# Reading a nanobody interface on ketosteroid isomerase

The starting design is a nanobody modelled against a helical surface and adjoining loops of ketosteroid isomerase from an unclassified Haladaptatus. Every structure and binding outcome here is computed, not measured.

Target: MDSEVVVRAYYDAIDAHDYETFAGLFAPDVVHYRPDRTIEGRDTLVSFMRDDRPNKETSHELSRIAENGGTTVAEGRLLDADGDVLFAFEDDFSLTDGQITEIRTRTR

Starting nanobody: EVKLVESGGGLVQPGGSLRLSCAASGSITKILAMGWYRQTPGKQRDLVADIYIYGKIKYGDSVKGRFTISRDNTKNTVYLQMNSLKPEDTAVYYCYGLFVGLGAYWGQGTQVTVSS

Folding the sequences together gives this model.
């Protein structure tokens, strides 16, 4: 219940360019495992999403959020500004005390 | 410390209306969601209505079309307008808030009784 709200806020804050809210969703030592790199630490993750990602004019289209064995899984597609699909993704979120501690991303 | 204070409950006849308020105060952070759940004795708390940080709203199936949630961000307050009340709406109504970095908080609840 609470984890689904936090996970939806993760995507919504990225799409809204609300990096203050985005930063507040994470434990200080959060780790984001991506296919291409591992990002360690809240400040690094926020800086990456605010400043370094290749396309900031995107939106997340979620198809499913579900809790599975202590993690929260989100599936969806990343869309560009024209609504074209850039890729599909599956994210596994781990939360402790309402904060995200780990994200593991897979793309298709 | 966050406090959620509900008001507006009471006794009302079937077909009547009530308006609930819930104000968040204390050392609050940005609000991810605020809303209302209700509980009858021996049952789980059921969603009545939630309003999320960027304006999306979710209603429980049994209240759609009859209840309306709204908020005043300048007062950190949510309101629940309950119209066309039925005996089945009798419950304790709990305010709920989810705050960035702080987690979930619940009010102490307010009784709504719909009876002749």
């Amino acid at each position: 219940m609470d984890s689904e709200v936090v996970v939806r806020a993760y995507y919504d804050a990225i799409d809204a360019h609300d990096y203050e809210t985005f930063a507040g969703l994470f434990a200080p030592d959060v780790v984001h495992y991506r296919p291409d790199r591992t990002i360690e630490g809240r400040d690094t993750l926020v800086s990456f999403m605010r400043d370094d990602r290749p396309n900031k004019e995107t939106s997340h289209e979620l198809s499913r959020i579900a809790e599975n064995g202590g993690t929260t899984v989100a599936e969806g597609r990343l869309l560009d500004a024209d609504g074209d699909v850039l890729f599909a993704f599956e994210d596994d979120f781990s939360l402790t005390d309402g904060q995200i501690t780990e994200i593991r991303t897979r793309t298709r | 410390e966050v406090k959620l204070v509900e008001s507006g409950g009471g006794l009302v006849q079937p077909g009547g209306s009530l308006r609930l308020s819930c104000a968040a105060s204390g050392s609050i952070t940005k609000i991810l969601a605020m809303g209302w759940y209700r509980q009858t004795p021996g049952k789980q708390r059921d969603l009545v209505a939630d309003i999320y940080i960027y304006g999306k709203i979710k209603y429980g199936d049994s209240v759609k079309g009859r209840f309306t949630i709204s908020r005043d961000n300048t007062k950190n307050t949510v309101y629940l307008q309950m119209n066309s009340l039925k005996p089945e709406d009798t419950a304790v109504y709990y305010c709920y808030g989810l705050f960035v970095g702080l987690g979930a908080y619940w009010g102490q609840g307010t009784q709504v009784t719909v009876s002749s």

Numbering is sequential along each chain, not by an antibody scheme. The nanobody's CDR1 (K30, L32, A33) meets target D18, T21, L25 and V5. CDR2 lays Y54 beside target D12, and CDR3 (Y96, L98, V100) reaches target D2, V5 and G24. Each step makes replacements in the nanobody and is compared with the incumbent, the best design so far.

## Step 1

Problem: Y54 rests on target D12, A13, A16 and D18, hydrogen-bonding to D18. G101 grazes target G24 and Q99. With Y54→Q and G101→I, would predicted binding suffer?

Solution: Yes, severely, and no reliable pose emerges. Losing the broad aromatic ring or crowding the glycine site could be responsible.

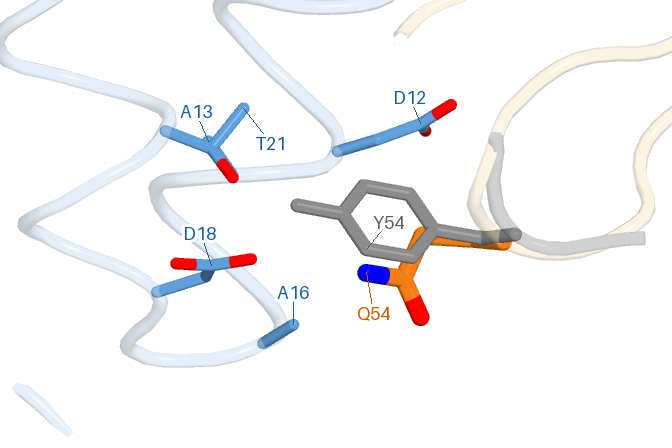
Y54→Q near target D12, A13, A16 and D18, with the old side chain gray, the new one orange and target residues blue. Each close-up shows one of several predicted models, with close polar atoms joined by dashes; the text goes by what most predictions agree on, which may be fewer bonds.

## Step 2

Problem: L32 packs against target L25, while I53 skims target T21. How does predicted binding with L32→V and I53→N compare with the incumbent's?

Solution: It is weaker, and the placement is uncertain. Shorter valine may not reach the hydrophobic surface, though the asparagine could also matter.

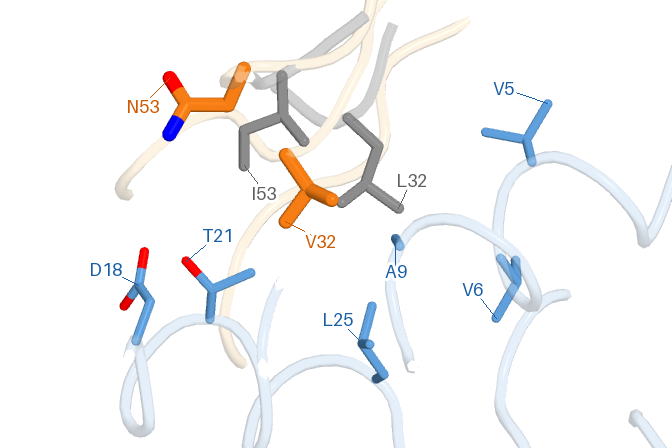
L32→V and I53→N near target T21 and L25.

## Step 3

Problem: K30 forms a salt bridge with target D18 and hydrogen-bonds to T21. L98 contacts target D2 and V5, and V100 contacts target G24. Do K30→E, L98→K and V100→W enhance predicted binding?

Solution: No, it is greatly diminished, with no dependable pose. Lysine's charge beside target V5 and tryptophan's bulk against the helix are both plausible costs.

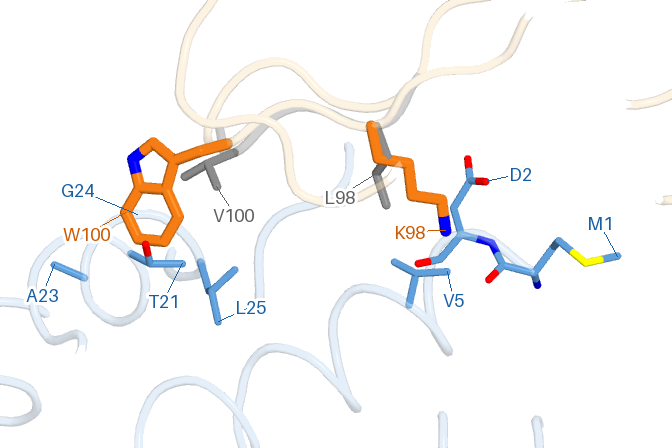
V100→W and L98→K overlaid on the incumbent's pose, near target D2, V5 and G24.

## Step 4

Problem: L32 touches target L25, Y96 hydrogen-bonds to target D2, and L98 lies against target D2 and V5. Tag the prediction for L32→H, Y96→H and L98→F: better, worse or tie.

Solution: Worse, by far. The model finds no convincing arrangement. Polar histidine may suit the L25 surface poorly, but no replacement is isolated.

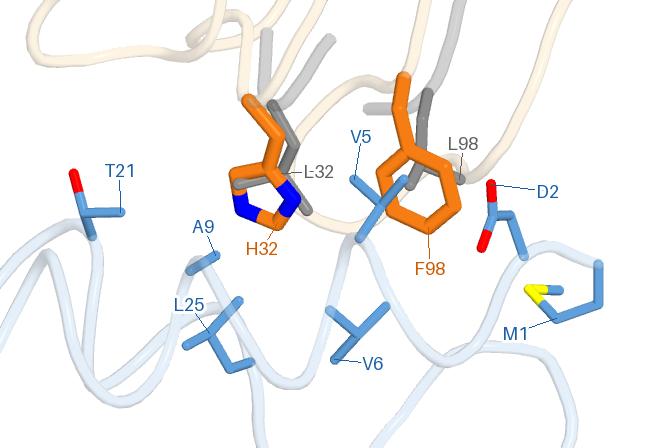
L32→H and L98→F near target D2, V5 and L25.

## Step 5

Problem: A33 contacts target V5, Y54 spans target D12, A13, A16 and D18, and G101 brushes target G24 and Q99. Would A33→T, Y54→G and G101→N hurt predicted binding?

Solution: Yes. The pose moves, T33 and G54 make no lasting contact, and K30 stops packing on target T21. A hydrogen bond from N101 to target Q99 apparently cannot compensate.

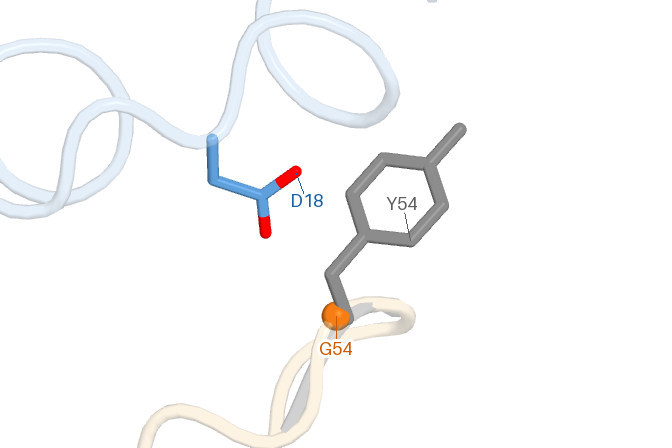
Y54→G near target D18, with the old binder overlaid on the new pose.

## Step 6

Problem: L32 sits on target L25, and G101 lightly touches target G24 and Q99. Describe predicted binding with L32→R and G101→N relative to the incumbent.

Solution: It is much weaker, without a trustworthy pose. Arginine brings charge to a hydrophobic patch, a likely penalty, although N101 may contribute.

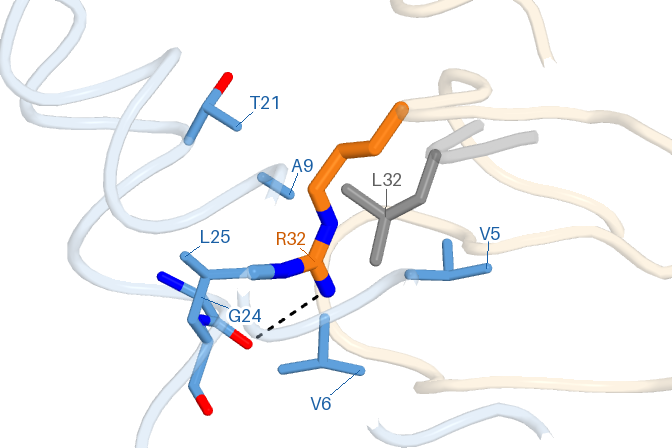
L32→R near target V5, V6, A9 and L25.

## Step 7

Problem: K30 engages target D18 and T21, and L98 packs against target D2 and V5. Is predicted binding enhanced by K30→E and L98→I?

Solution: Yes, and this variant becomes the incumbent. E30 loses the salt bridge and only skims target T21, but I98 keeps leucine's partners and L32 gains target V6 and A9. The extra hydrophobic packing may outweigh the lost charge pair.

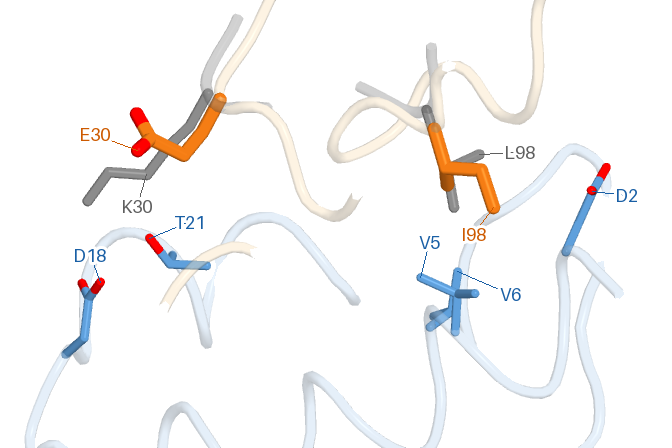
L98→I and K30→E near target D2, V5, D18 and T21.

## Step 8

Problem: E30 grazes target T21, and A104 in CDR3 grazes target D2. Is E30→K with A104→Y predicted to be better, worse or a tie?

Solution: Much worse. K30 regains its bonds to target D18 and T21, and Y104 packs against target M1 and D2. However, L32 loses target V6 and A9, suggesting that this packing matters more than the added contacts.

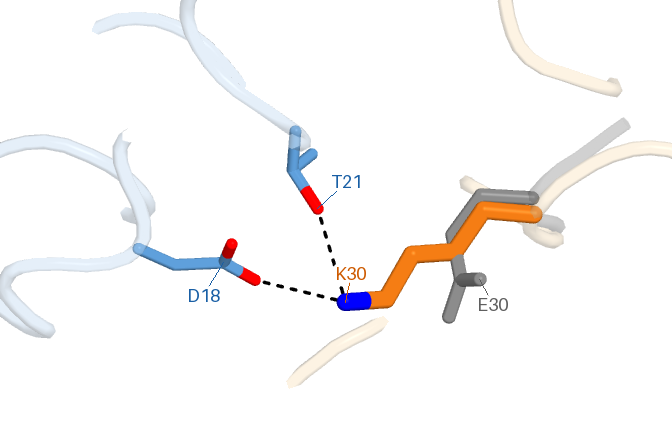
E30→K near target D18 and T21.

## Step 9

Problem: A104 has only slight contact with target D2. If A104→Y alone were made, would predicted binding suffer?

Solution: Yes, heavily, and the pose is unresolved. The large ring probably fits badly by the target's N-terminus in this arrangement, which could also explain step 8.

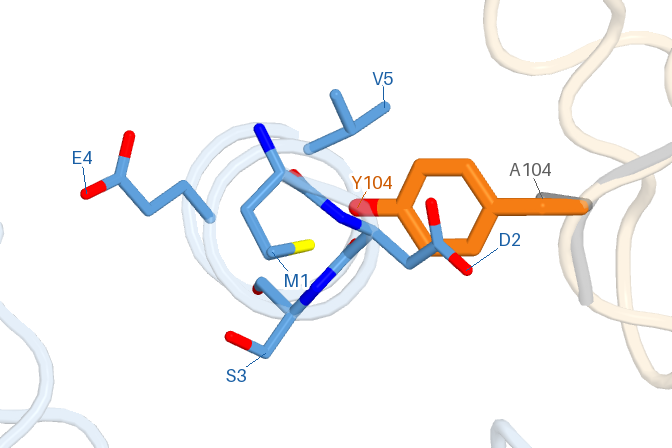
A104→Y overlaid on the incumbent's pose, near target M1 and D2.

## Step 10

Problem: Y52 rests on target V5, I98 contacts target D2 and V5, and L102 has no consistent partner. How does the Y52→D, I98→K and L102→R variant compare in predicted binding?

Solution: It binds far more weakly, with no credible placement. Two new charges near hydrophobic target V5 may be costly. K98 also appears in step 3, but is never tested alone.

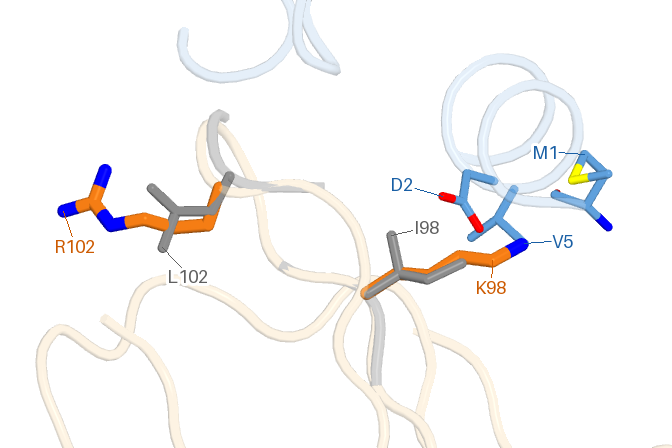
I98→K and L102→R overlaid on the incumbent's pose, near target M1, D2 and V5.

## Step 11

Problem: E30 skims target T21, Y52 contacts target V5, and I98 contacts target D2 and V5. Do E30→K, Y52→N and I98→W enhance predicted binding?

Solution: Yes, greatly, and all three pass into the new incumbent. The pose shifts. W98 packs against target M1 and G98 and hydrogen-bonds to the backbone of target D97. K30 again bonds to target D18 and T21, while N52 retains target V5.

A33 gains target M1, and Y54 trades target A13 for V5 and R8. L32 gives up target A9 and L25. Tryptophan offers both a broad surface and a hydrogen-bond donor, so it may anchor this pose, but credit belongs to the three together.

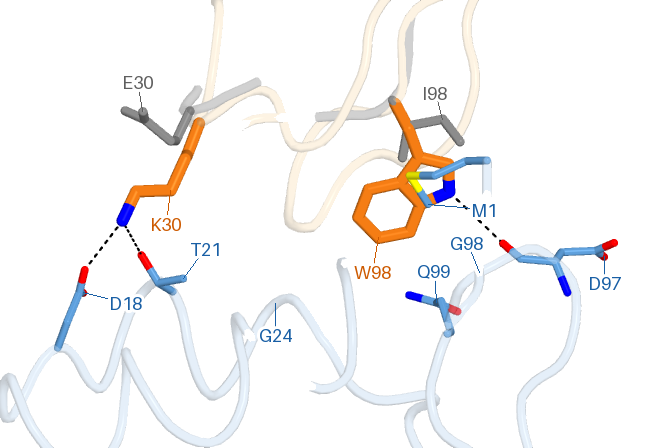
I98→W and E30→K near target M1, D18, T21, D97 and G98, with the old binder overlaid on the new pose.

## Step 12

Problem: K30 bonds to target D18 and T21, and A33 touches target M1. Tag the prediction for K30→Y with A33→M: better, worse or tie.

Solution: Far worse. Y30 merely packs on target T21, and M33 keeps target M1. L32 exchanges target V6 for M1, and V100 gains target L25. K56 switches its salt bridge from target E4 to D2, which K58 loses. The interface seems to have lost favorable charge pairing.

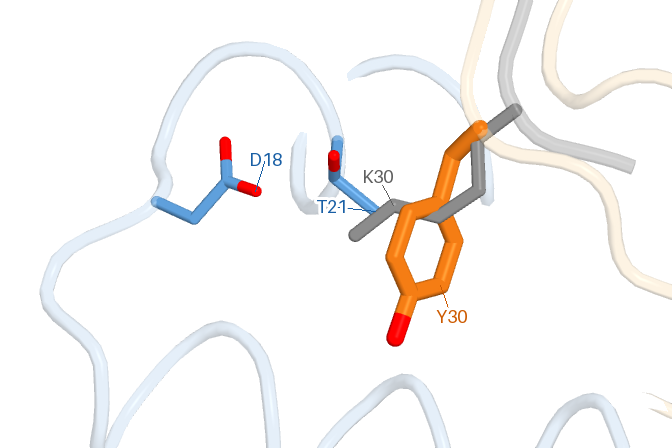
K30→Y near target D18 and T21.

## Step 13

Problem: K30 holds target D18 and T21, and L32 packs against target V6. Would K30→Y and L32→A harm predicted binding?

Solution: Yes, badly, leaving no reliable pose. Tyrosine cannot form the salt bridge and alanine offers little hydrophobic reach, so both may contribute.

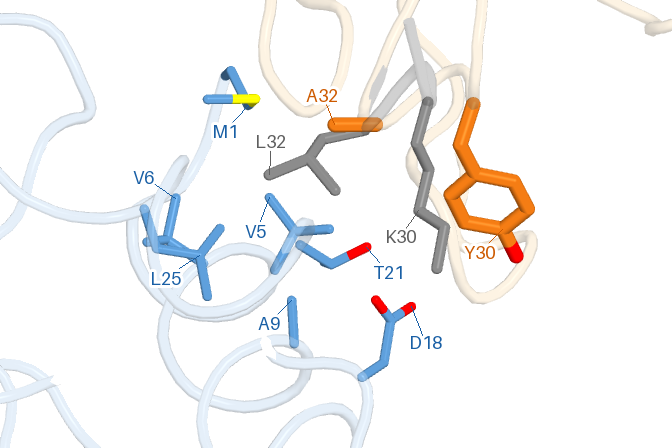
K30→Y and L32→A overlaid on the incumbent's pose, near target V6, D18 and T21.

## Step 14

Problem: A104 has no persistent target contact in the incumbent. Describe how the A104→Y variant is predicted to bind by comparison.

Solution: It binds more tightly and becomes the incumbent. Y104 packs against target M1 and D97 and hydrogen-bonds to the M1 backbone. L32 recovers target A9, and W98 adds target Q99. The same replacement hurts in step 9, so the shifted pose probably makes room for the ring.

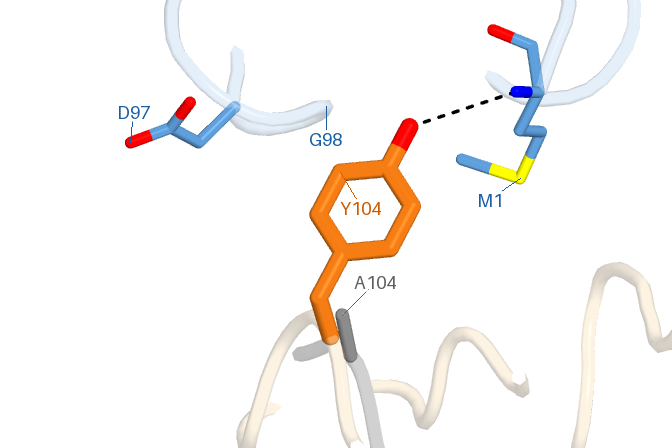
A104→Y near target M1, D97 and G98.

## Step 15

Problem: I53 just brushes target V5. Is predicted binding enhanced by I53→L?

Solution: No, it is essentially unaltered, and the incumbent stays. L53 is equally peripheral, while L32 swaps target A9 for V5. Two similar side chains at so slight a contact seem interchangeable.

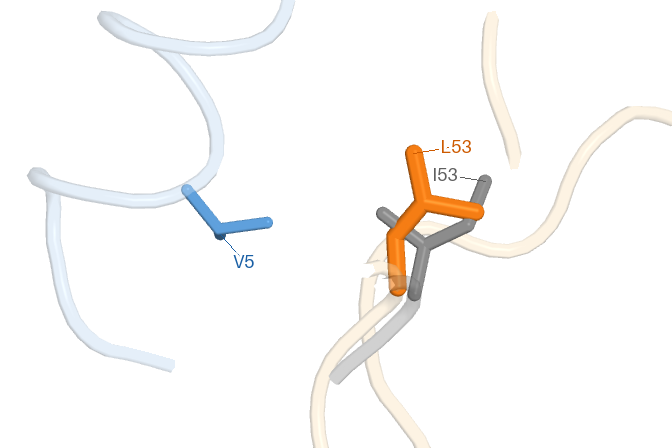
I53→L near target V5.

## Step 16

Problem: Y104 lies against target M1 and D97 and hydrogen-bonds to the M1 backbone. Is Y104→P predicted to be better, worse or a tie?

Solution: Worse, by a wide margin. P104 keeps no stable contact, L32 loses target V6 and A9, and K30 loses its hydrogen bond to target T21, although V100 gains target L25. Proline removes the aromatic contact and may also distort CDR3.

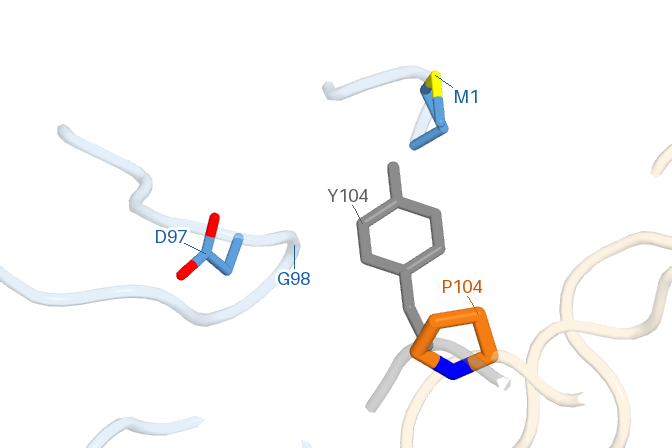
Y104→P near target M1, D97 and G98.

## What the target favors

The best design comes from step 14. It differs from the start by Y52→N, L98→W and A104→Y, and is predicted to bind far better, with a confidently modelled interface.

Final nanobody: EVKLVESGGGLVQPGGSLRLSCAASGSITKILAMGWYRQTPGKQRDLVADINIYGKIKYGDSVKGRFTISRDNTKNTVYLQMNSLKPEDTAVYYCYGWFVGLGYYWGQGTQVTVSS

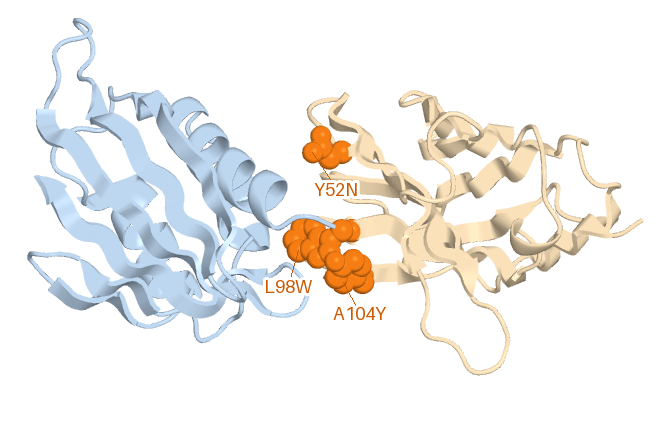
The final complex, with the target pale blue, the nanobody pale orange and side chains that differ from the start as orange spheres.

The predictions favor large aromatics able to hydrogen-bond, W98 and Y104, around target M1 and D97, with Y96 and A33 also covering M1. Tyrosine at 104 helps only in the shifted pose.

Along the target's first helix, they favor hydrophobic L32 against V6 and A9, and Y54 across V5, R8 and D12, hydrogen-bonding to D12 and the A9 backbone. Compact N52 sits on target V5, V100 rests on target T21 and G24, and G101 bonds backbone to backbone with target G24. Lysines 30, 56 and 58 pair with target D18, E4 and D2 respectively, although the earlier pose tolerates losing K30.

The predictions disfavor proline at 104. Variants with a smaller or polar residue at 32, no ring at 54, lysine at 98 or tyrosine at 30 also fare poorly, though always alongside other replacements.